Q: What surface of the target does the binder cover?

A: Mostly a face of beta strands, with its adjoining loops, on a velvet domain-containing protein from Aspergillaceae.

Q: Here is the target: MVQGAKTDSGSSSREYGMAFEIPPPSAVRPGTPFTLPVIVAVRPVGNVRGSPTQQLVVNVSLRNEAGTDPVPGLSGTLTSSVRSRNGNTSNGYGRFSPLTIAQPGSYRLRVMLGAASASGVTTREYVDSGVIYVHGGAAPSQRPAPSQISKLQSLIPENIDISAADIAAWQRA

And the starting minibinder: GKSIEEIIEENREEAKKLKAKLQLMSEEEFEKNPELMFVLFILQEYFKNGKVDVPEEVKEELKKILREAIKKFKESQ

The predicted pose of the binder on its target:
């Protein structure tokens, strides 16, 4: 899996690392919602002690295969708070479900991090997914691999609306 | 003052329409207007959960951003 990240915030030495915990599928049919939620982890890169309190939010958008240009055609739940089991707003997970790509082609998702503080709002870092091949010949669903089942189970306590029943349903999709 | 939830409820129909509009915005529009990324988040959370759970320290800034977005949306109608 190939991930791209932008770390140029322009104002602070503090940055966040972002990585997909559950990436988009490598292939999907046009117009068919992804079977699994896309889940990203957000973690501070350095020491955040003494930093102002922030609300972190992630937004997902669609890029061309090279990742150089935005493209239309992504729909579904496109924004998420960054949440953790302990309420910590400096790290946690974002969840996007459902997501659908309308047109055949090859794309990447970009997940962009925003931060709100008492003094204003800014965009921060982003991460790009691997390539998603959208074509009519793809499987009708994308059942989780064993490693993804284990990952999803580990996320149940993380306050991002994943239950054992959800995981069972995705295994049967 | 009023809570985020009260601001949304007082403008419920406009807020629903604003949310729908923001869901169609491109990434570039959000990069240029990061306030709107947060308005979308606020509205999504409220209509999904009936509340917007954010730290107290950021509430006044988010209320300001929300009020301005609703005002501009009303003026564009």
């Amino acid at each position: 899996m190939v991930q791209g990240a932008k770390t140029d915030s322009g104002s602070s030495s503090r940055e966040y690392g972002m990585a997909f915990e559950i990436p988009p599928p490598s292939a999907v049919r046009p117009g068919t919602p992804f079977t699994l939620p896309v889940i990203v982890a957000v973690r501070p890169v350095g020491n955040v002690r003494g930093s102002p309190t922030q609300q972190l939010v992630v937004n997902v958008s669609l890029r061309n295969e090279a990742g150089t240009d935005p493209v239309p055609g992504l729909s579904g739940t496109l924004t998420s708070s960054v949440r953790s089991r302990n309420g910590n707003t400096s790290n946690g997970y974002g969840r996007f479900s459902p997501l659908t790509i309308a047109q055949p082609g090859s794309y990447r998702l970009r997940v962009m991090l925003g931060a709100a503080s008492a003094s204003g709002v800014t965009t921060r870092e982003y991460v790009d997914s691997g390539v998603i091949y959208v074509h009519g010949g793809a499987a009708p669903s994308q059942r989780p691999a064993p490693s993804q089942i284990s990952k999803l189970q580990s996320l149940i306590p993380e306050n991002i609306d994943i239950s054992a029943a959800d995981i069972a349903a995705w295994q049967r999709a | 003052g009023k809570s985020i939830e009260e601001i949304i409820e007082e403008n419920r129909e406009e807020a629903k329409k604003l949310k729908a509009k923001l869901q169609l915005m491109s990434e570039e529009e959000f990069e240029k207007n990061p306030e709107l990324m947060f308005v979308l988040f606020i509205l999504q959370e409220y209509f999904k959960n009936g509340k917007v759970d954010v730290p107290e320290e950021v509430k006044e800034e988010l209320k300001k951003i929300l009020r301005e977005a609703i005002k501009k949306f009303k003026e564009s109608q």

How should I read the answers?

A: The structures are modeled, so every binding effect is a prediction, not a measurement. Each step is compared with the reference, the best design so far. Mutated residues are the binder's; those they touch are the target's.

Q: The first step combines S26T and E61K. Loop residue S26 has no steady contact, while E61 in helix 4 rests on A118 and G120. Classify the predicted effect on binding.

A: Increased, and both mutations enter the reference. T26 reaches P70, perhaps through its extra methyl group, while K61 keeps the same partners despite the charge reversal. Their contributions can't be separated.

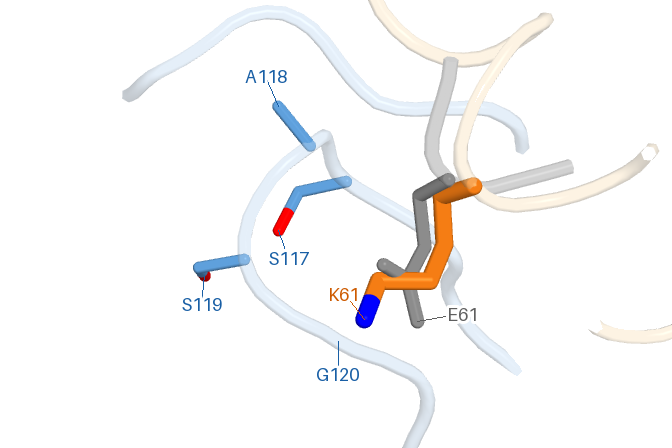
E61K beside target residues S117 to G120, with the old side chain gray, the new one orange and the target blue. Each close-up shows one of several predicted models, with close polar atoms joined by dashes; some don't hold up in repeat predictions, and the text doesn't count them.

Q: Next come E28F and F38Y. E28 in helix 2 forms a salt bridge with R63; F38 in helix 3 lies on Q55, V57, G114 to A116 and V121. Is predicted binding enhanced?

A: No, essentially unaltered, so the reference stays. F28 gives up the bridge and only grazes P70, while Y38 keeps the packing and adds backbone hydrogen bonds. A loss and a gain may cancel.

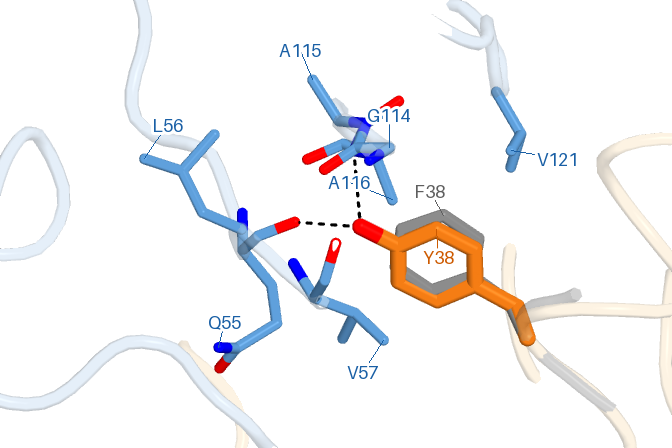
F38Y among target residues Q55, V57, G114 to A116 and V121.

Q: E31 touches M112 and sits near the like-charged D8 of the target; V58 touches S117. What affinity change is expected for E31H with V58F?

A: A large decrease. H31 hydrogen-bonds to T123 and F58 spreads over T53 to Q55, but the binder's V54 and P55 lose their contacts there. The bulky ring may displace that binder loop.

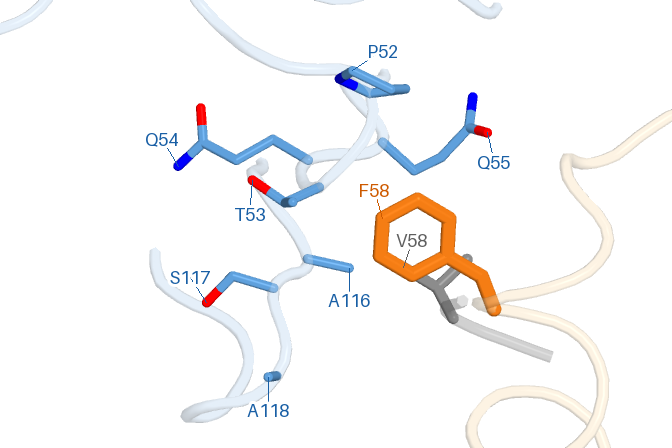
V58F near target residues T53 to Q55 and S117.

Q: I'm tempted to drop F38M with Q44N. F38 covers the patch around V57, and Q44 hydrogen-bonds to the backbone of L78 and T79. Would I miss a better binder?

A: No, predicted binding falls sharply. M38 loses Q55, and N44, one carbon shorter, touches T79 without those hydrogen bonds. The binder's E28 also loses its bridge, so several causes are possible.

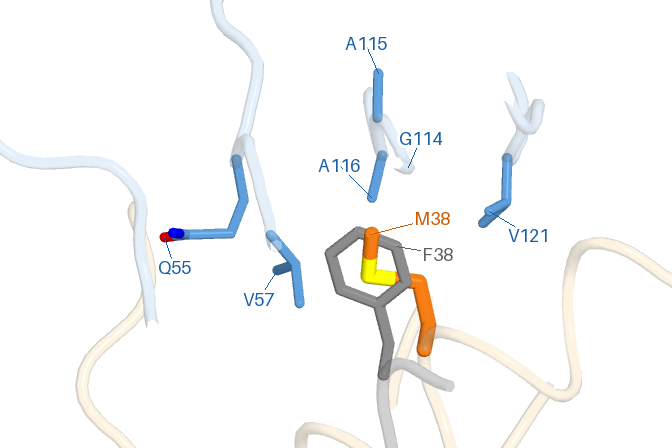
F38M against target residues Q55, V57, A116 and V121.

Q: E27 in helix 2 pairs with R63 and R110, hydrogen-bonds to S61 and touches M112. M37 in helix 3 lies across V58, N59 and M112 to G114. How would you classify E27Q with M37T?

A: Predicted binding decreases. Neutral Q27 touches only S61, and short T37 only N59. Lost charge pairing and lost hydrophobic packing could both matter.

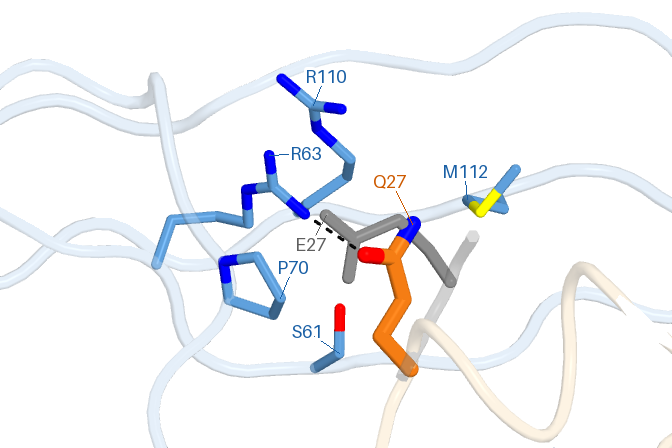
E27Q near target residues S61, R63 and R110.

Q: Take Q23A with E27D. Q23 in helix 1 touches L78 and hydrogen-bonds to the G76 backbone; E27 bridges the two arginines. Is binding enhanced?

A: Yes, enhanced in the prediction, and both mutations carry forward. A23 hardly reaches L78, while D27 keeps both salt bridges but leaves S61 and M112. The shorter acid may hold its charge in place with less flexibility, though the contacts don't explain the gain.

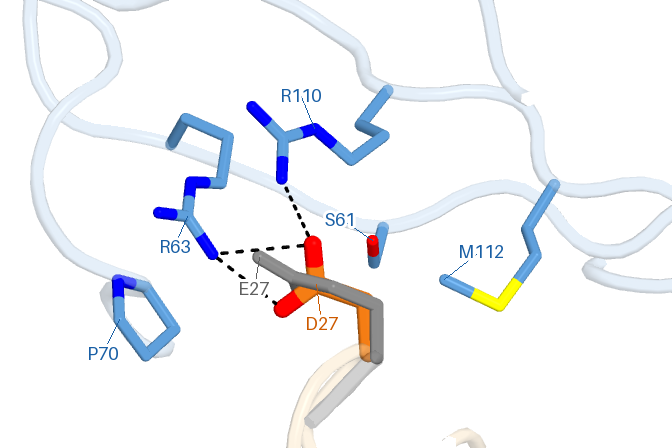
E27D beside target residues R63 and R110.

Q: D27 now pairs with the arginines, and F38 still spans Q55 to V121. What change is expected from D27S with F38I?

A: A large drop in affinity. S27 offers just a hydrogen bond to R63, and I38 keeps only V57, A116 and V121. Either the missing charge or the reduced coverage could be responsible.

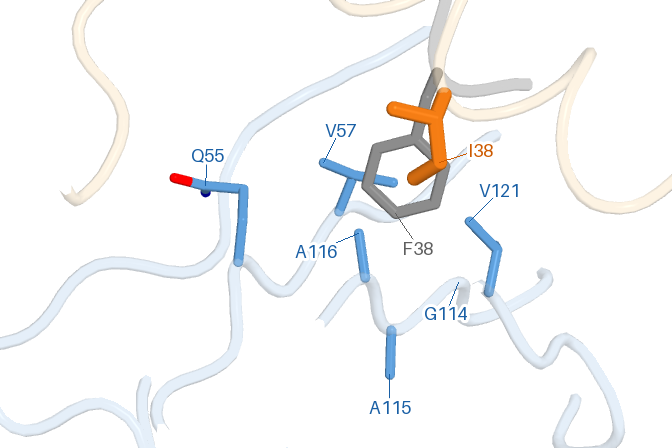
F38I facing target residues V57, A116 and V121.

Q: E28 bridges to R63 and touches P70; F38 sits over G114 and A115. If I skip E28Y with F38W, do I lose a better binder?

A: No, modeled binding declines steeply. Y28 finds no steady contact, while W38 keeps all the phenylalanine's partners. Since E28F also broke the bridge without a net penalty, the oversized tryptophan is a suspect, though the contacts don't show why.

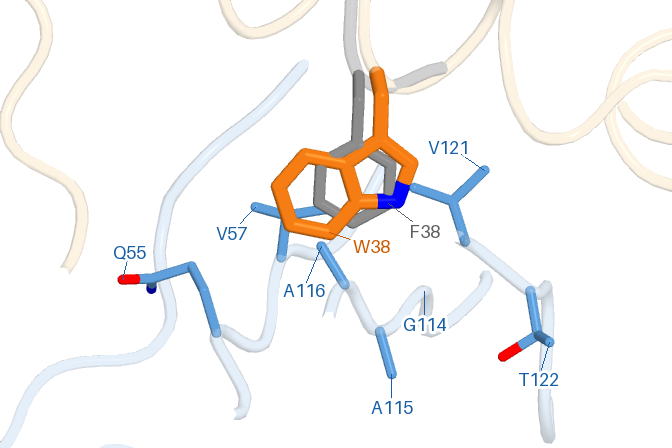
F38W over target residues V57, G114 to A116 and V121.

Q: Now D27N with L40R. D27 holds its two salt bridges, and L40 in helix 3 only brushes N59 and T79. Is predicted binding increased, decreased or unchanged?

A: Decreased. N27 hydrogen-bonds to S61 and the R110 backbone, and R40 touches L78. Asparagine has nearly aspartate's shape, which points to the lost charge, though R40 may contribute.

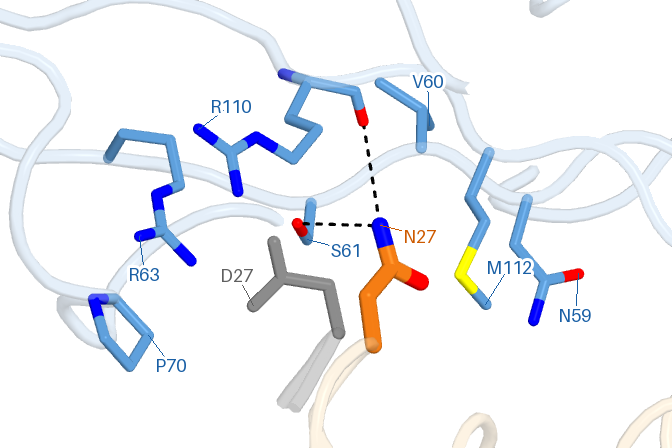
D27N near target residues S61, R63, R110 and M112.

Q: M37 lies on N59, M112 and L113, and K61 on A118 and G120. Does M37D with K61R enhance binding?

A: No, it is predicted to be greatly diminished. R61 gains a hydrogen bond to the A118 backbone, but D37 scarcely meets N59. A short, charged side chain probably suits this partly hydrophobic spot poorly.

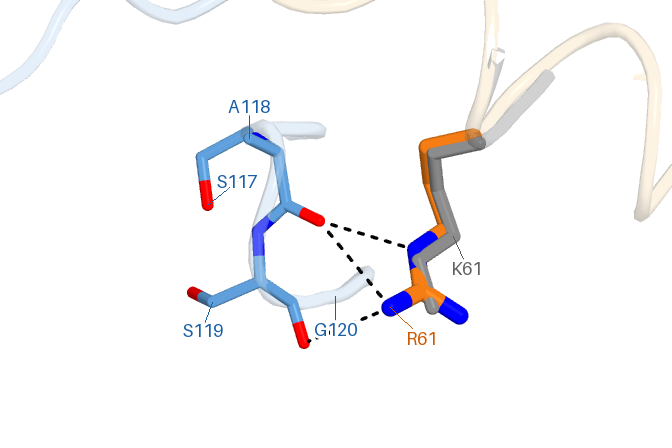
K61R alongside target residues A118 and G120.

Q: What is the expected affinity change for D27L with K61V, replacing the arginines' partner and the lysine on A118 and G120?

A: A large decrease. V61 keeps both contacts, and L27 lies against R110, M112 and Y126. Hydrophobic packing apparently doesn't replace the salt bridges.

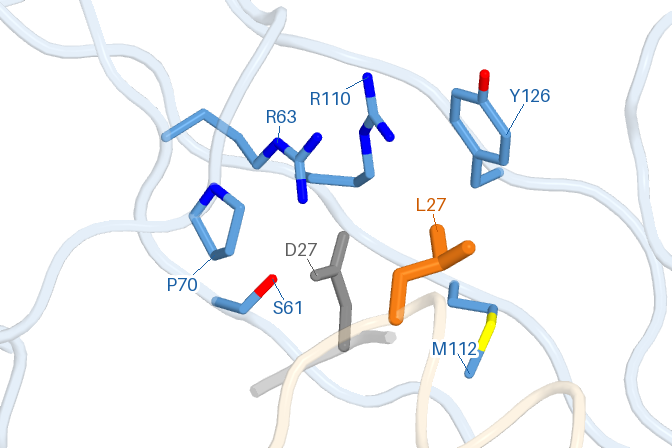
D27L among target residues R63, R110, M112 and Y126.

Q: I might leave out F38M with E57S. F38 covers its usual patch, and E57 in helix 4 touches T53. Would I miss an improvement?

A: No, it is predicted to bind about the same, and the reference stands. M38 keeps only V57, A116 and V121, while S57 adds a hydrogen bond to the T53 backbone. Either that compensates, or methionine is tolerable and Q44N was the earlier problem.

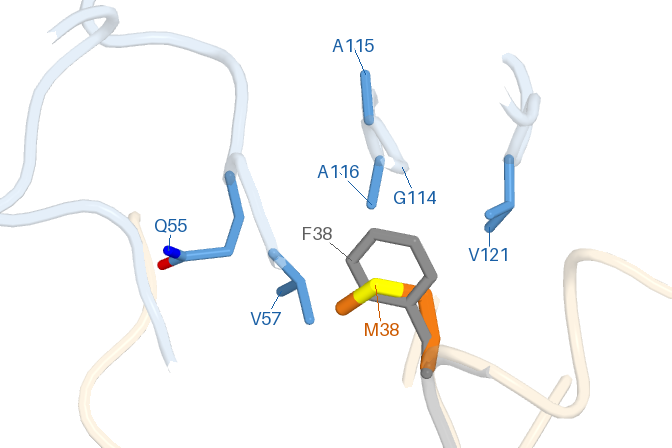
F38M next to target residues V57, A116 and V121.

Q: Classify D27I with V58R, where D27 engages R63 and R110, and V58 rests on S117.

A: Predicted binding is greatly decreased. The complex is too uncertain to describe new contacts. Removing the acid and enlarging position 58 both echo earlier losses, but neither is isolated.

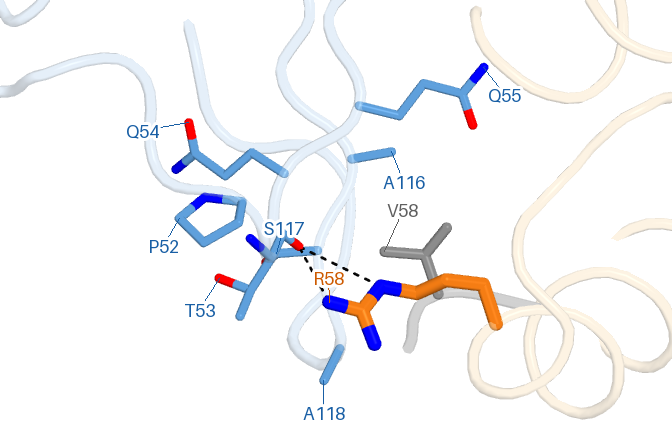
V58R near target residues T53, Q55 and S117.

Q: T26 touches P70, beside D27 and its arginine partners. Is binding enhanced by T26K with D27M?

A: No, the prediction is much weaker binding. K26 still touches P70, while M27 contacts only M112. The missing salt bridges are the likely cause, and an added positive charge near the arginines may hurt too.

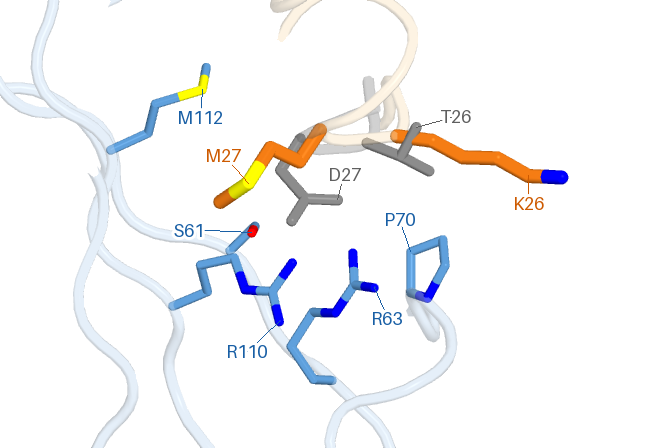
D27M and T26K by target residues R63, P70, R110 and M112.

Q: And the expected change for T26L with F38I, replacing the threonine on P70 and the ring over G114 and A115?

A: None to speak of, so neither is kept. L26 extends across P70, V71 and P72, perhaps offsetting I38's smaller footprint and D27's lost bridge to R110. Isoleucine can evidently be accommodated, making D27S the likelier cause of the earlier drop.

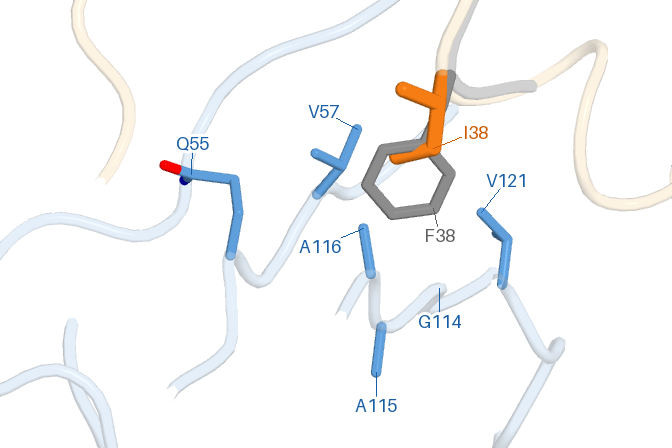
F38I beside target residues V57, A116 and V121.

Q: Which design is best overall?

A: The one carrying Q23A, S26T, E27D and E61K. It has a confidently modeled interface and is predicted to bind far better than the start.

Its sequence is: GKSIEEIIEENREEAKKLKAKLALMTDEEFEKNPELMFVLFILQEYFKNGKVDVPEEVKEKLKKILREAIKKFKESQ

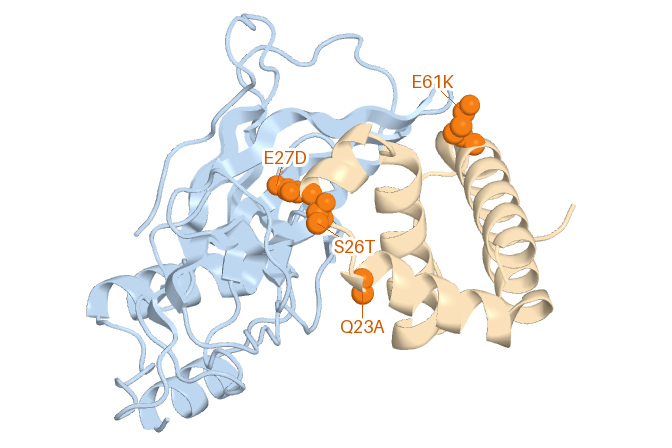
The final complex, with the target pale blue, the binder pale orange and side chains that differ from the start as orange spheres.

Q: So what does this target want from a binder?

A: The predictions most consistently favor an acid at binder position 27, facing R63 and R110: every pair that removes it fares worse. They also favor a long hydrophobic side chain at 37 against M112 and L113, and phenylalanine at 38 over V57, G114 to A116 and V121, where tyrosine, methionine and isoleucine are tolerated in some pairings.

Around that core, the best design has the binder's T26 on P70, F41 on V57 and T79 to S81, Q44 reaching the T79 backbone, and a compact V58 on S117. With the caution that all mutations come in pairs, the predictions argue against losing the charge at 27, short polar residues at 37, tryptophan at 38, a shortened side chain at 44 and bulk at 58.